Computational redesign of an antibody Fv against a plant OB domain-containing protein

The target was a replication protein A OB domain-containing protein from rosids, and the binder was an antibody Fv made of a VH and a VL chain, each numbered sequentially from its first residue.

Target sequence: MDTSSPAVFVNAELLRMHVGRKVRAVVQVIQSDGEISTGKSTDEHQLSVRGLPHVSLMSYVEVIGIAESDQSIRAEIWTNFGNTFGMSY

Starting binder, VH and VL: VH: QVQLVQSGAEVKKPGASVKLSCKASGFTFTDYDISWVRQAPGQGLEWMGEINPEYGVTNYAQKFQGRVTITADTSTSTAYMELSSLRSEDTAVYYCAREIDIIFPSPHRQSYYYFDSWGQGTLVTVSS VL: DIQMTQSPSSLSASVGDKVTITCHASQGISNRLAWYQQKPGKAPKPLIYAASILQSGVPSRFSGGGSGADYTLTISSLQPEDFATYYCQQTRSWSLTFGQGTKVEIK

Structure prediction before any mutation:
Amino acid sequence: MDTSSPAVFVNAELLRMHVGRKVRAVVQVIQSDGEISTGKSTDEHQLSVRGLPHVSLMSYVEVIGIAESDQSIRAEIWTNFGNTFGMSY
Amino acid sequence: QVQLVQSGAEVKKPGASVKLSCKASGFTFTDYDISWVRQAPGQGLEWMGEINPEYGVTNYAQKFQGRVTITADTSTSTAYMELSSLRSEDTAVYYCAREIDIIFPSPHRQSYYYFDSWGQGTLVTVSS
Amino acid sequence: DIQMTQSPSSLSASVGDKVTITCHASQGISNRLAWYQQKPGKAPKPLIYAASILQSGVPSRFSGGGSGADYTLTISSLQPEDFATYYCQQTRSWSLTFGQGTKVEIK
Repeated sequence: MDTSSPAVFVNAELLRMHVGRKVRAVVQVIQSDGEISTGKSTDEHQLSVRGLPHVSLMSYVEVIGIAESDQSIRAEIWTNFGNTFGMSY
Repeated sequence: QVQLVQSGAEVKKPGASVKLSCKASGFTFTDYDISWVRQAPGQGLEWMGEINPEYGVTNYAQKFQGRVTITADTSTSTAYMELSSLRSEDTAVYYCAREIDIIFPSPHRQSYYYFDSWGQGTLVTVSS
Repeated sequence: DIQMTQSPSSLSASVGDKVTITCHASQGISNRLAWYQQKPGKAPKPLIYAASILQSGVPSRFSGGGSGADYTLTISSLQPEDFATYYCQQTRSWSLTFGQGTKVEIK
């Protein structure tokens, strides 16, 4: 159903400019307390991802979702690249 | 052959700590997360936590937060679990297990997780 | 935490019977479900991952199904070596919870 909404590619610093919008970010998952995962963004700053399923610790994940705040994304779609980051992976 | 070989049975008094080992062989230790799971006599399985051995990053079940410490020594391919402030209800068989994260390519590289290889278990008895 | 409830807690069956065990999650887990078999005195052994995919070496009489929050393990024709306790596990959340187990006994 949601087939074509463009997602703005962001890092942690840019997220604040897109609150309420659909965003795309790559994070390395370093911690989770259940519903909230902490990820290291491509700019080395941290952001939070709500609703990310369990993945191997330190995995690189691309998250597509809604920026809920200047530091958090509510995940809708995710892509697990594993422990070695690469677009063609 | 993937193997996880655990340390021998332990008998402890309440208030003590126990540190169990889990030696891996037959695979690249740093490529897989390791979980610890316990089973009290006649009871089901209870997940305690996990570690990424390469980075030492851990994730613990809330119930054990503050009492459990999971570590890994990559030079010996050995994971450890230490449980402190033992009580009689901590009497259980403790397992280590290798985690597999299966990533399916389509439509988005989705992650599916399970434990494919388990250690033989270590009985820890806590009694006065 | 996602709670996993298995039904039944135990059952008695004869060799050749079809056995179905259900597993209910307290919320949807998107097929992030594994099944394990455990015999007395032994470590659990994986049977199924991703709700329906058989682990290598597992006989084809085992099958998994379901979606969302409700999943099943089916043994199409029970064999003597299948008398064991079976556990489901969700792996959707960061607290990897198990069901309470289902003991399958000889009738």

The structures and the binding outcomes reported here were all computed from predicted models; nothing was measured in the laboratory.

The first round combined three mutations: Asn59Ala in CDR-H2 of VH, and Thr91Ser and Trp94Phe in CDR-L3 of VL. Introducing them into the binder was predicted to raise its affinity for the target, and the triple mutant became the working design. VH Ala59 still packed against target Leu57, as Asn59 had. VL Phe94 kept contact with target Ser32, Gly34, His54, Val55 and Leu57, but gave up Trp94's packing on Val29 and Pro53 and its hydrogen bonds to the backbone of Leu52 and Pro53. The backbones of VL Ser91 and Phe94 now bonded to His54. The smaller aromatic ring may have let this loop sit closer to His54, though the three contributions cannot be separated.

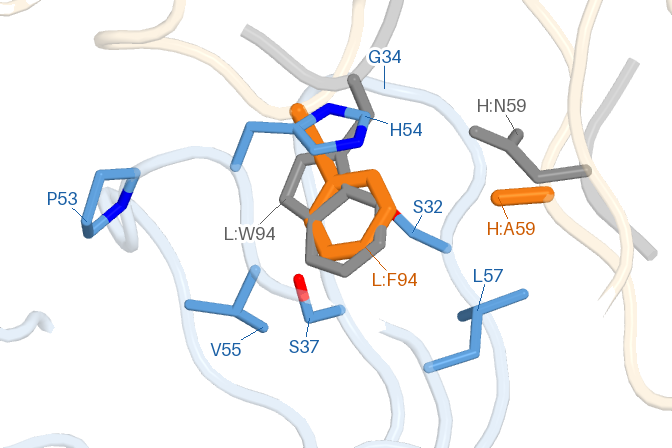
Close-up of VL Trp94Phe and VH Asn59Ala, with old side chains gray, new ones orange and target residues blue, including Ser32, Gly34, His54 and Leu57. Only one of the repeated predictions is pictured each time, with dashes for its possible hydrogen bonds; the description keeps to bonds found in a majority of the models.

The second round tested Tyr55Leu in CDR-H2 of VH. Against the target, the Tyr55Leu variant was predicted to perform worse than the working design, which was kept. Both side chains packed on target Met58, so the contact list alone does not explain the loss. Leucine lacks tyrosine's aromatic ring and hydroxyl, and one or both may matter beside Met58.

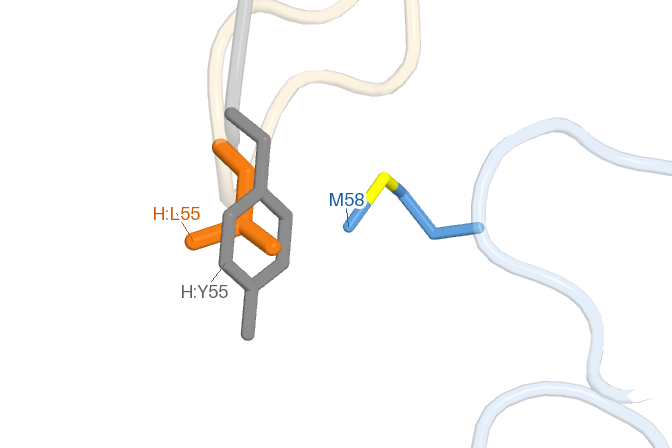
Close-up of VH Tyr55Leu beside target Met58.

The third round placed Tyr113Val in CDR-H3 of VH. The variant was predicted to be a much tighter binder than the working design, and it replaced it. Tyr113 had packed on target His54 and hydrogen-bonded to it; Val113 kept only the packing. On contacts alone this looks like a loss, so they do not account for the gain. One possibility is that a smaller, nonpolar side chain fits more easily against His54.

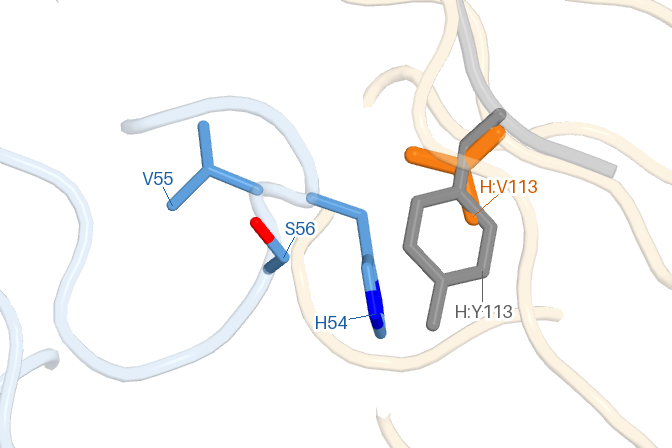
Close-up of VH Tyr113Val near target His54, Val55 and Ser56.

The fourth round paired two VH mutations, Tyr55Ala in CDR-H2 and Asp101Phe in CDR-H3. In this variant, recognition of the target was predicted to be far poorer, and the working design stayed in place. Asp101 had hydrogen-bonded to both the side chain and the backbone of target Ser56. Phe101 packed on Val55, Ser56 and Asn80 instead, but made no hydrogen bond. Ala55 still touched Met58. Elsewhere, VH Arg109 lost its backbone pairing with Asn80, and VH Gln110 lost a bond to the backbone of Trp78. Swapping a charged, hydrogen-bonding side chain for a greasy one probably suited polar Ser56 badly, but the pair was not split.

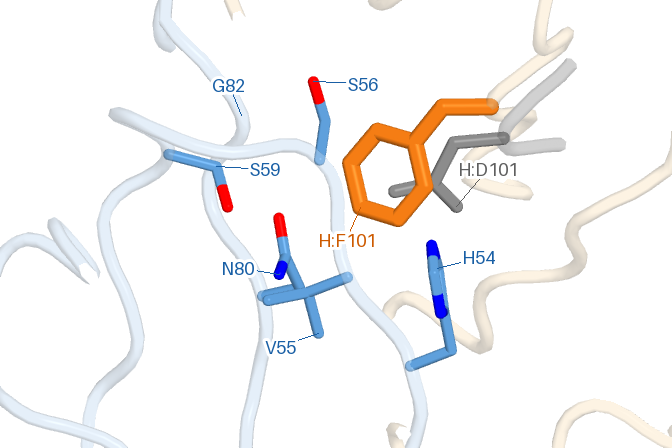
Close-up of VH Asp101Phe near target Val55, Ser56 and Asn80.

The fifth round joined Ile103Asn in CDR-H3 of VH with Phe94Trp in CDR-L3 of VL, the latter restoring the starting residue. Introducing the pair into the binder was predicted to lower its affinity for the target, so it was not carried forward. VH Asn103 exchanged Ile103's packing on target Asn80 for a hydrogen bond to it. VL Trp94 kept all of Phe94's contacts and added a hydrogen bond to Ser32. Even so, VH Gln110 lost both its hydrogen bonds to Trp78, which may have outweighed these local gains.

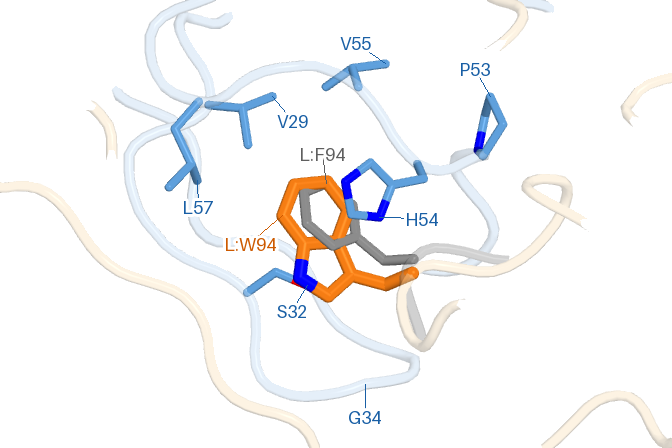
Close-up of VL Phe94Trp near target Val29, Ser32, Gly34, His54 and Leu57.

The sixth round made one mutation, Gln110Arg, in CDR-H3 of VH. Against the target, the Gln110Arg variant was predicted to perform worse than the working design, which was retained. Gln110 had hydrogen-bonded to target Trp78 through both its side chain and its backbone, whereas Arg110 held no lasting contact with the target. The longer, positively charged side chain apparently could not stand in for the neutral amide.

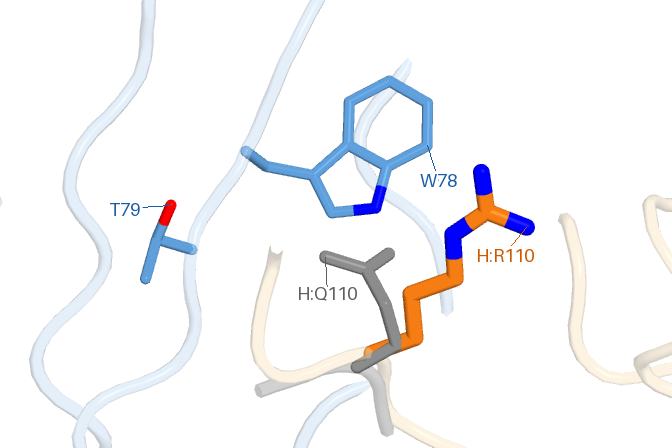
Close-up of VH Gln110Arg near target Trp78 and Thr79.

The seventh round combined Phe104Ser in CDR-H3 of VH with Ser93Ala in CDR-L3 of VL. The double mutant was predicted to be a tighter binder than the working design and took its place. Neither position offered an obvious reason. VH residue 104 had no lasting target contact before or after, and VL residue 93 remained only at the fringe of target Leu52, Pro53 and His54. The one recorded gain was VH Arg109 packing on Asn80, so the improvement is largely unexplained and cannot be assigned to either mutation.

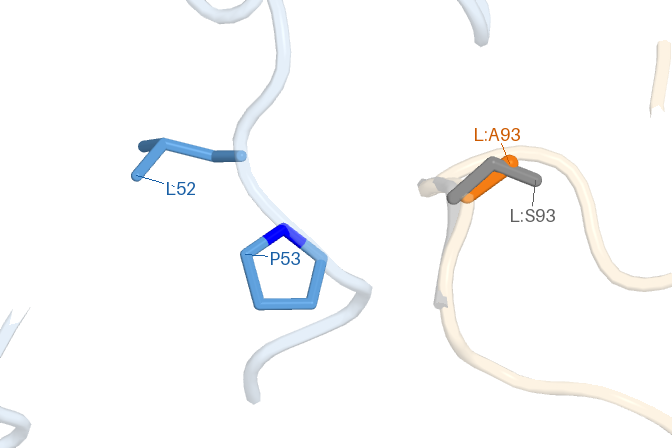
Close-up of VL Ser93Ala near target Leu52 and Pro53.

The eighth round tried Ser91Asp in CDR-L3 of VL. In this variant, recognition of the target was predicted to be poorer, and the working design was unchanged. Asp91 preserved the backbone pairing with target His54, and VL Ala93 gained a similar one. Across the interface, however, VH Gln110 lost its hydrogen bonds to Trp78, and VH Arg109 lost its packing on Asn80. The added negative charge may have shifted the binder slightly, at the expense of the VH contacts.

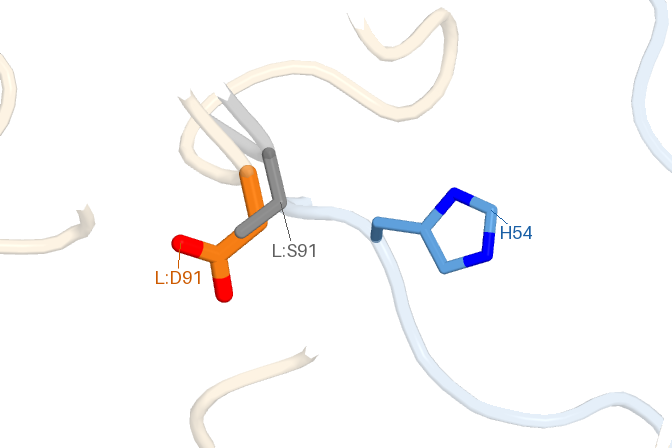
Close-up of VL Ser91Asp near target His54.

The ninth round introduced Ser95Gln in CDR-L3 of VL. The mutation was predicted to leave the binder's affinity for the target about the same, and the working design was not replaced. Both residues paired through their backbone with target Gly34 and packed against it. Because the backbone makes the hydrogen bond, a longer polar side chain was probably easy to accommodate.

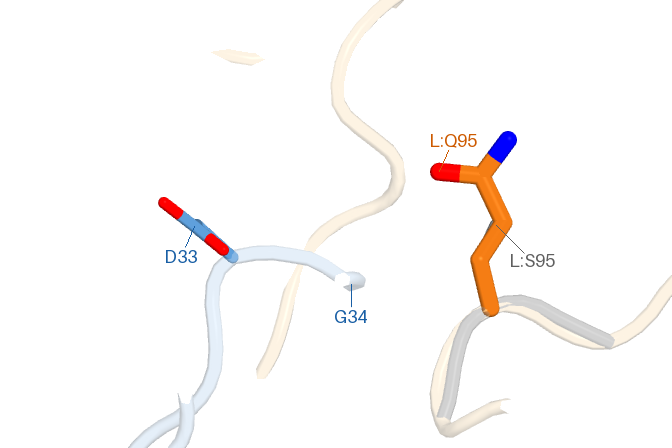
Close-up of VL Ser95Gln near target Asp33 and Gly34.

The tenth round paired two VH mutations, Asn52Val in CDR-H2 and Arg109Tyr in CDR-H3. Against the target, the double mutant was predicted to perform far worse than the working design, which stood. Val52 kept the packing on target Leu57 and Met58 but lost Asn52's hydrogen bond to the backbone of Leu57. Tyr109 kept the backbone pairing with Asn80 and the packing on Thr79, but lost the packing on Asn80 and Phe81 and the side-chain bond to the backbone of Asn80. The loss of arginine's long, charged side chain is a plausible cause, though Asn52Val came with it.

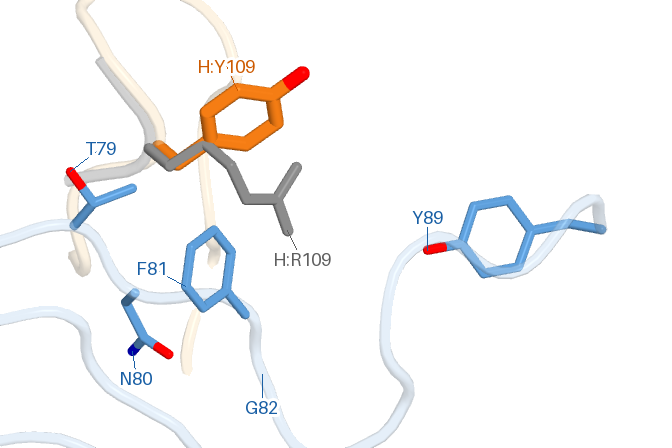
Close-up of VH Arg109Tyr near target Thr79, Asn80 and Phe81.

The eleventh round made three mutations: Asp33Asn in CDR-H1 and Tyr55Phe in CDR-H2 of VH, and Arg92Asn in CDR-L3 of VL. The triple mutant was predicted to be a looser binder than the working design and was set aside. VH Asp33 had packed on target Ser56 and hydrogen-bonded to the backbone of Leu57; Asn33 made only glancing contact with both. VL Arg92 had bonded to the backbone of Gly51 and packed on Trp78, and the shorter Asn92 did neither. VH Phe55 still packed on Met58. The lost reach and charge may explain the drop, but no single mutation can be blamed.

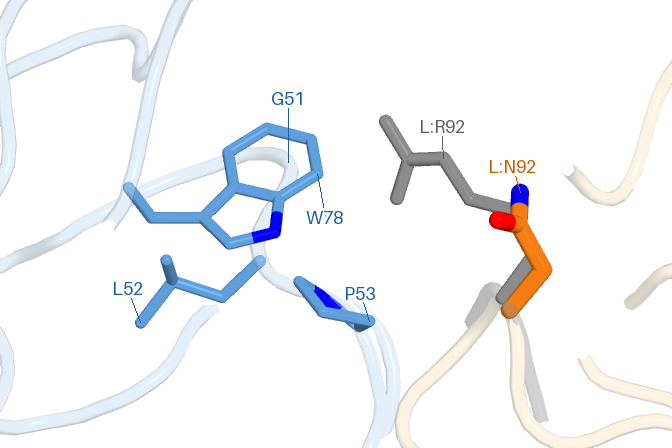
Close-up of VL Arg92Asn near target Gly51, Leu52, Pro53 and Trp78.

The twelfth round combined Arg109Tyr and Val113His in CDR-H3 of VH with Ala93Gly in CDR-L3 of VL. In this variant, recognition of the target was predicted to be far poorer, and the working design was kept. The model gave no trustworthy placement of the binder, so the new contacts cannot be read. What stood to be lost was Arg109's grip on target Thr79, Asn80 and Phe81 and Val113's packing on His54.

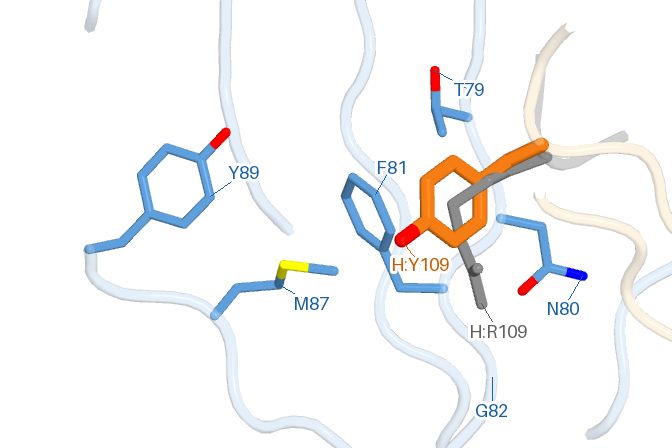
Close-up of VH Arg109Tyr near target Thr79, Asn80 and Phe81.

The thirteenth round tested Glu99Tyr in CDR-H3 of VH. Introducing it into the binder was predicted to lower its affinity for the target, and it was not adopted. Glu99 had made one hydrogen bond to target His54. Tyr99 kept a bond to His54, packed on His54 and Ser56, and bonded to the backbone of Val55 and Ser56, while VH Asp33 lost its packing on Ser56. More contacts thus came with a weaker prediction; the loss of glutamate's negative charge beside His54 may be the reason.

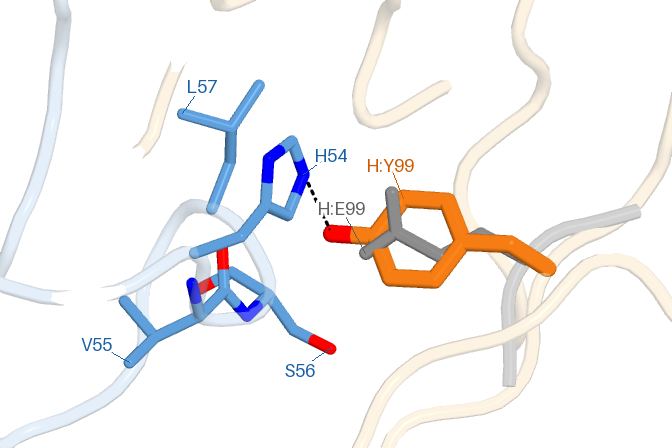
Close-up of VH Glu99Tyr near target His54, Val55 and Ser56.

The fourteenth round placed Asn52Leu in CDR-H2 of VH. Against the target, the Asn52Leu variant was predicted to perform on par with the working design, which remained the reference. Leu52 lost the hydrogen bond to the backbone of target Leu57 but still packed on Leu57 and Met58. Its nonpolar side chain suits those two neighbors, which may have offset the lost bond.

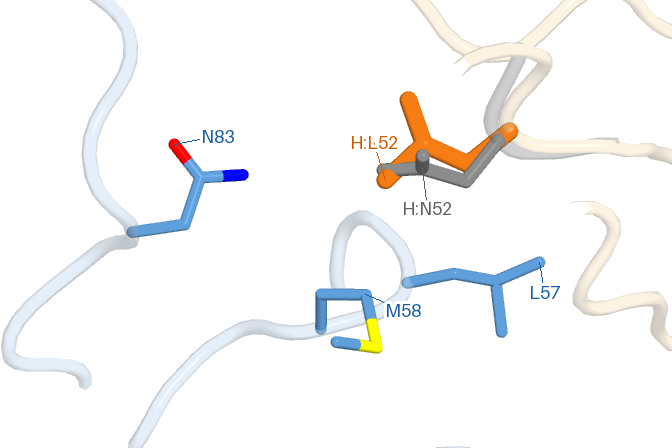
Close-up of VH Asn52Leu near target Leu57 and Met58.

The fifteenth round combined Asn52Asp in CDR-H2 and Ile103Leu in CDR-H3 of VH with Leu96Pro in CDR-L3 of VL. The triple mutant was predicted to be a much looser binder than the working design and was dropped. Asp52 lost the bond to the backbone of target Leu57 but kept its packing, Leu103 still packed on Asn80, and Pro96 still packed on His54. These small changes do not explain so large a drop. A negative charge beside Leu57 and Met58, or proline's rigidity in the VL loop, could be involved.

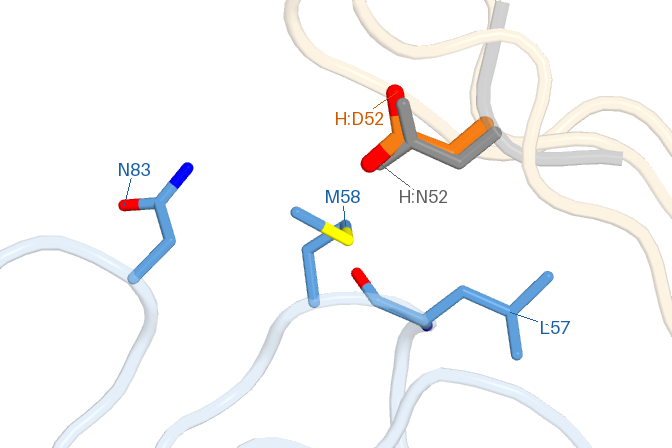
Close-up of VH Asn52Asp near target Leu57 and Met58.

The sixteenth round returned to the same CDR-H2 position of VH with Asn52His. In this variant, recognition of the target was predicted to be intact, at about the level of the working design, which was not replaced. Like Leu52, His52 gave up the bond to the backbone of target Leu57 and kept the packing on Leu57 and Met58, which suggests that the packing matters more than the bond.

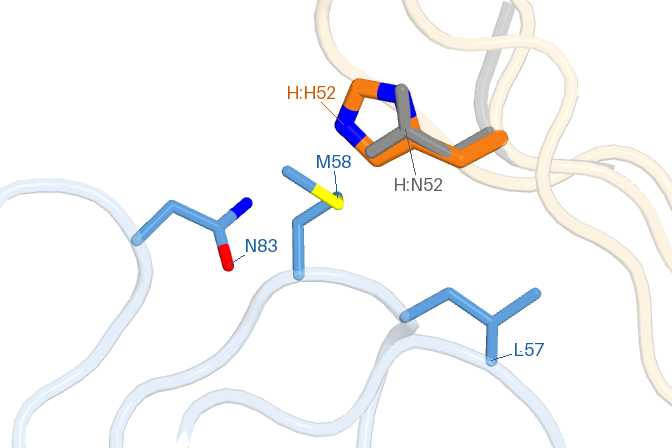
Close-up of VH Asn52His near target Leu57 and Met58.

The seventeenth round made three mutations in CDR-H3 of VH: Glu99Leu, Arg109Tyr and Gln110Gly. Together they were predicted to lower the binder's affinity for the target, and the working design was left as it was. Leu99 packed on target His54 but lost Glu99's hydrogen bond. Tyr109 and Gly110 held no lasting contact, ending the interactions with Thr79, Asn80, Phe81 and Trp78. Losing so many polar contacts at once fits the poorer prediction, without showing which mutation cost most.

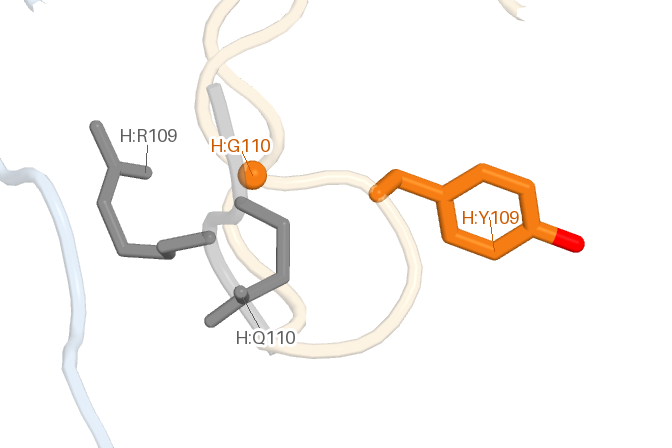
VH Arg109Tyr and Gln110Gly, with the old binder laid onto the new pose; no target residue is close enough to be drawn.

The best design overall was therefore the one reached in the seventh round. It carries Asn59Ala, Phe104Ser and Tyr113Val in VH and Thr91Ser, Ser93Ala and Trp94Phe in VL, and it was predicted to bind far better than the starting binder.

Final binder, VH and VL: VH: QVQLVQSGAEVKKPGASVKLSCKASGFTFTDYDISWVRQAPGQGLEWMGEINPEYGVTAYAQKFQGRVTITADTSTSTAYMELSSLRSEDTAVYYCAREIDIISPSPHRQSYVYFDSWGQGTLVTVSS VL: DIQMTQSPSSLSASVGDKVTITCHASQGISNRLAWYQQKPGKAPKPLIYAASILQSGVPSRFSGGGSGADYTLTISSLQPEDFATYYCQQSRAFSLTFGQGTKVEIK

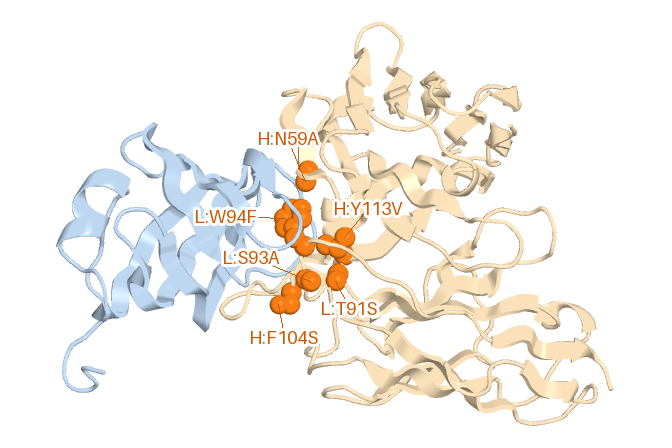
The whole final complex, with the target pale blue, the binder pale orange and the side chains that differ from the start shown as orange spheres.

Taken together, the predictions favor a binder that meets the target's 51–58 stretch and its 78–81 strand with different chemistry. Along the strand, VH CDR-H3 should offer polar, hydrogen-bonding side chains. Gln110, bonded to Trp78, is the best supported, since arginine alone weakened the prediction. Arg109 also appears valuable: tyrosine there featured in three poorer variants, though always with other mutations. Around His54 and Ser56, the predictions favor acidic residues at VH 99 and 101, with the case for Asp101 resting on a paired change, and a small nonpolar residue such as valine, rather than tyrosine, at VH 113.

Beside Leu57 and Met58, tyrosine is favored over leucine at VH 55, while VH 52 tolerates asparagine, leucine or histidine; aspartate and valine there appeared only in poorer combinations. In VL CDR-L3, serine is preferred to aspartate at 91, and 95 accepts serine or glutamine. An aromatic residue at 94 belongs to the best design, with phenylalanine tentatively ahead of tryptophan, and Arg92 and Leu96 are safest kept, although neither was tested alone. The main things to avoid are changes that cost the bonds to Trp78 and the assumption that more contacts mean tighter binding: Glu99Tyr added contacts and was still predicted to be worse.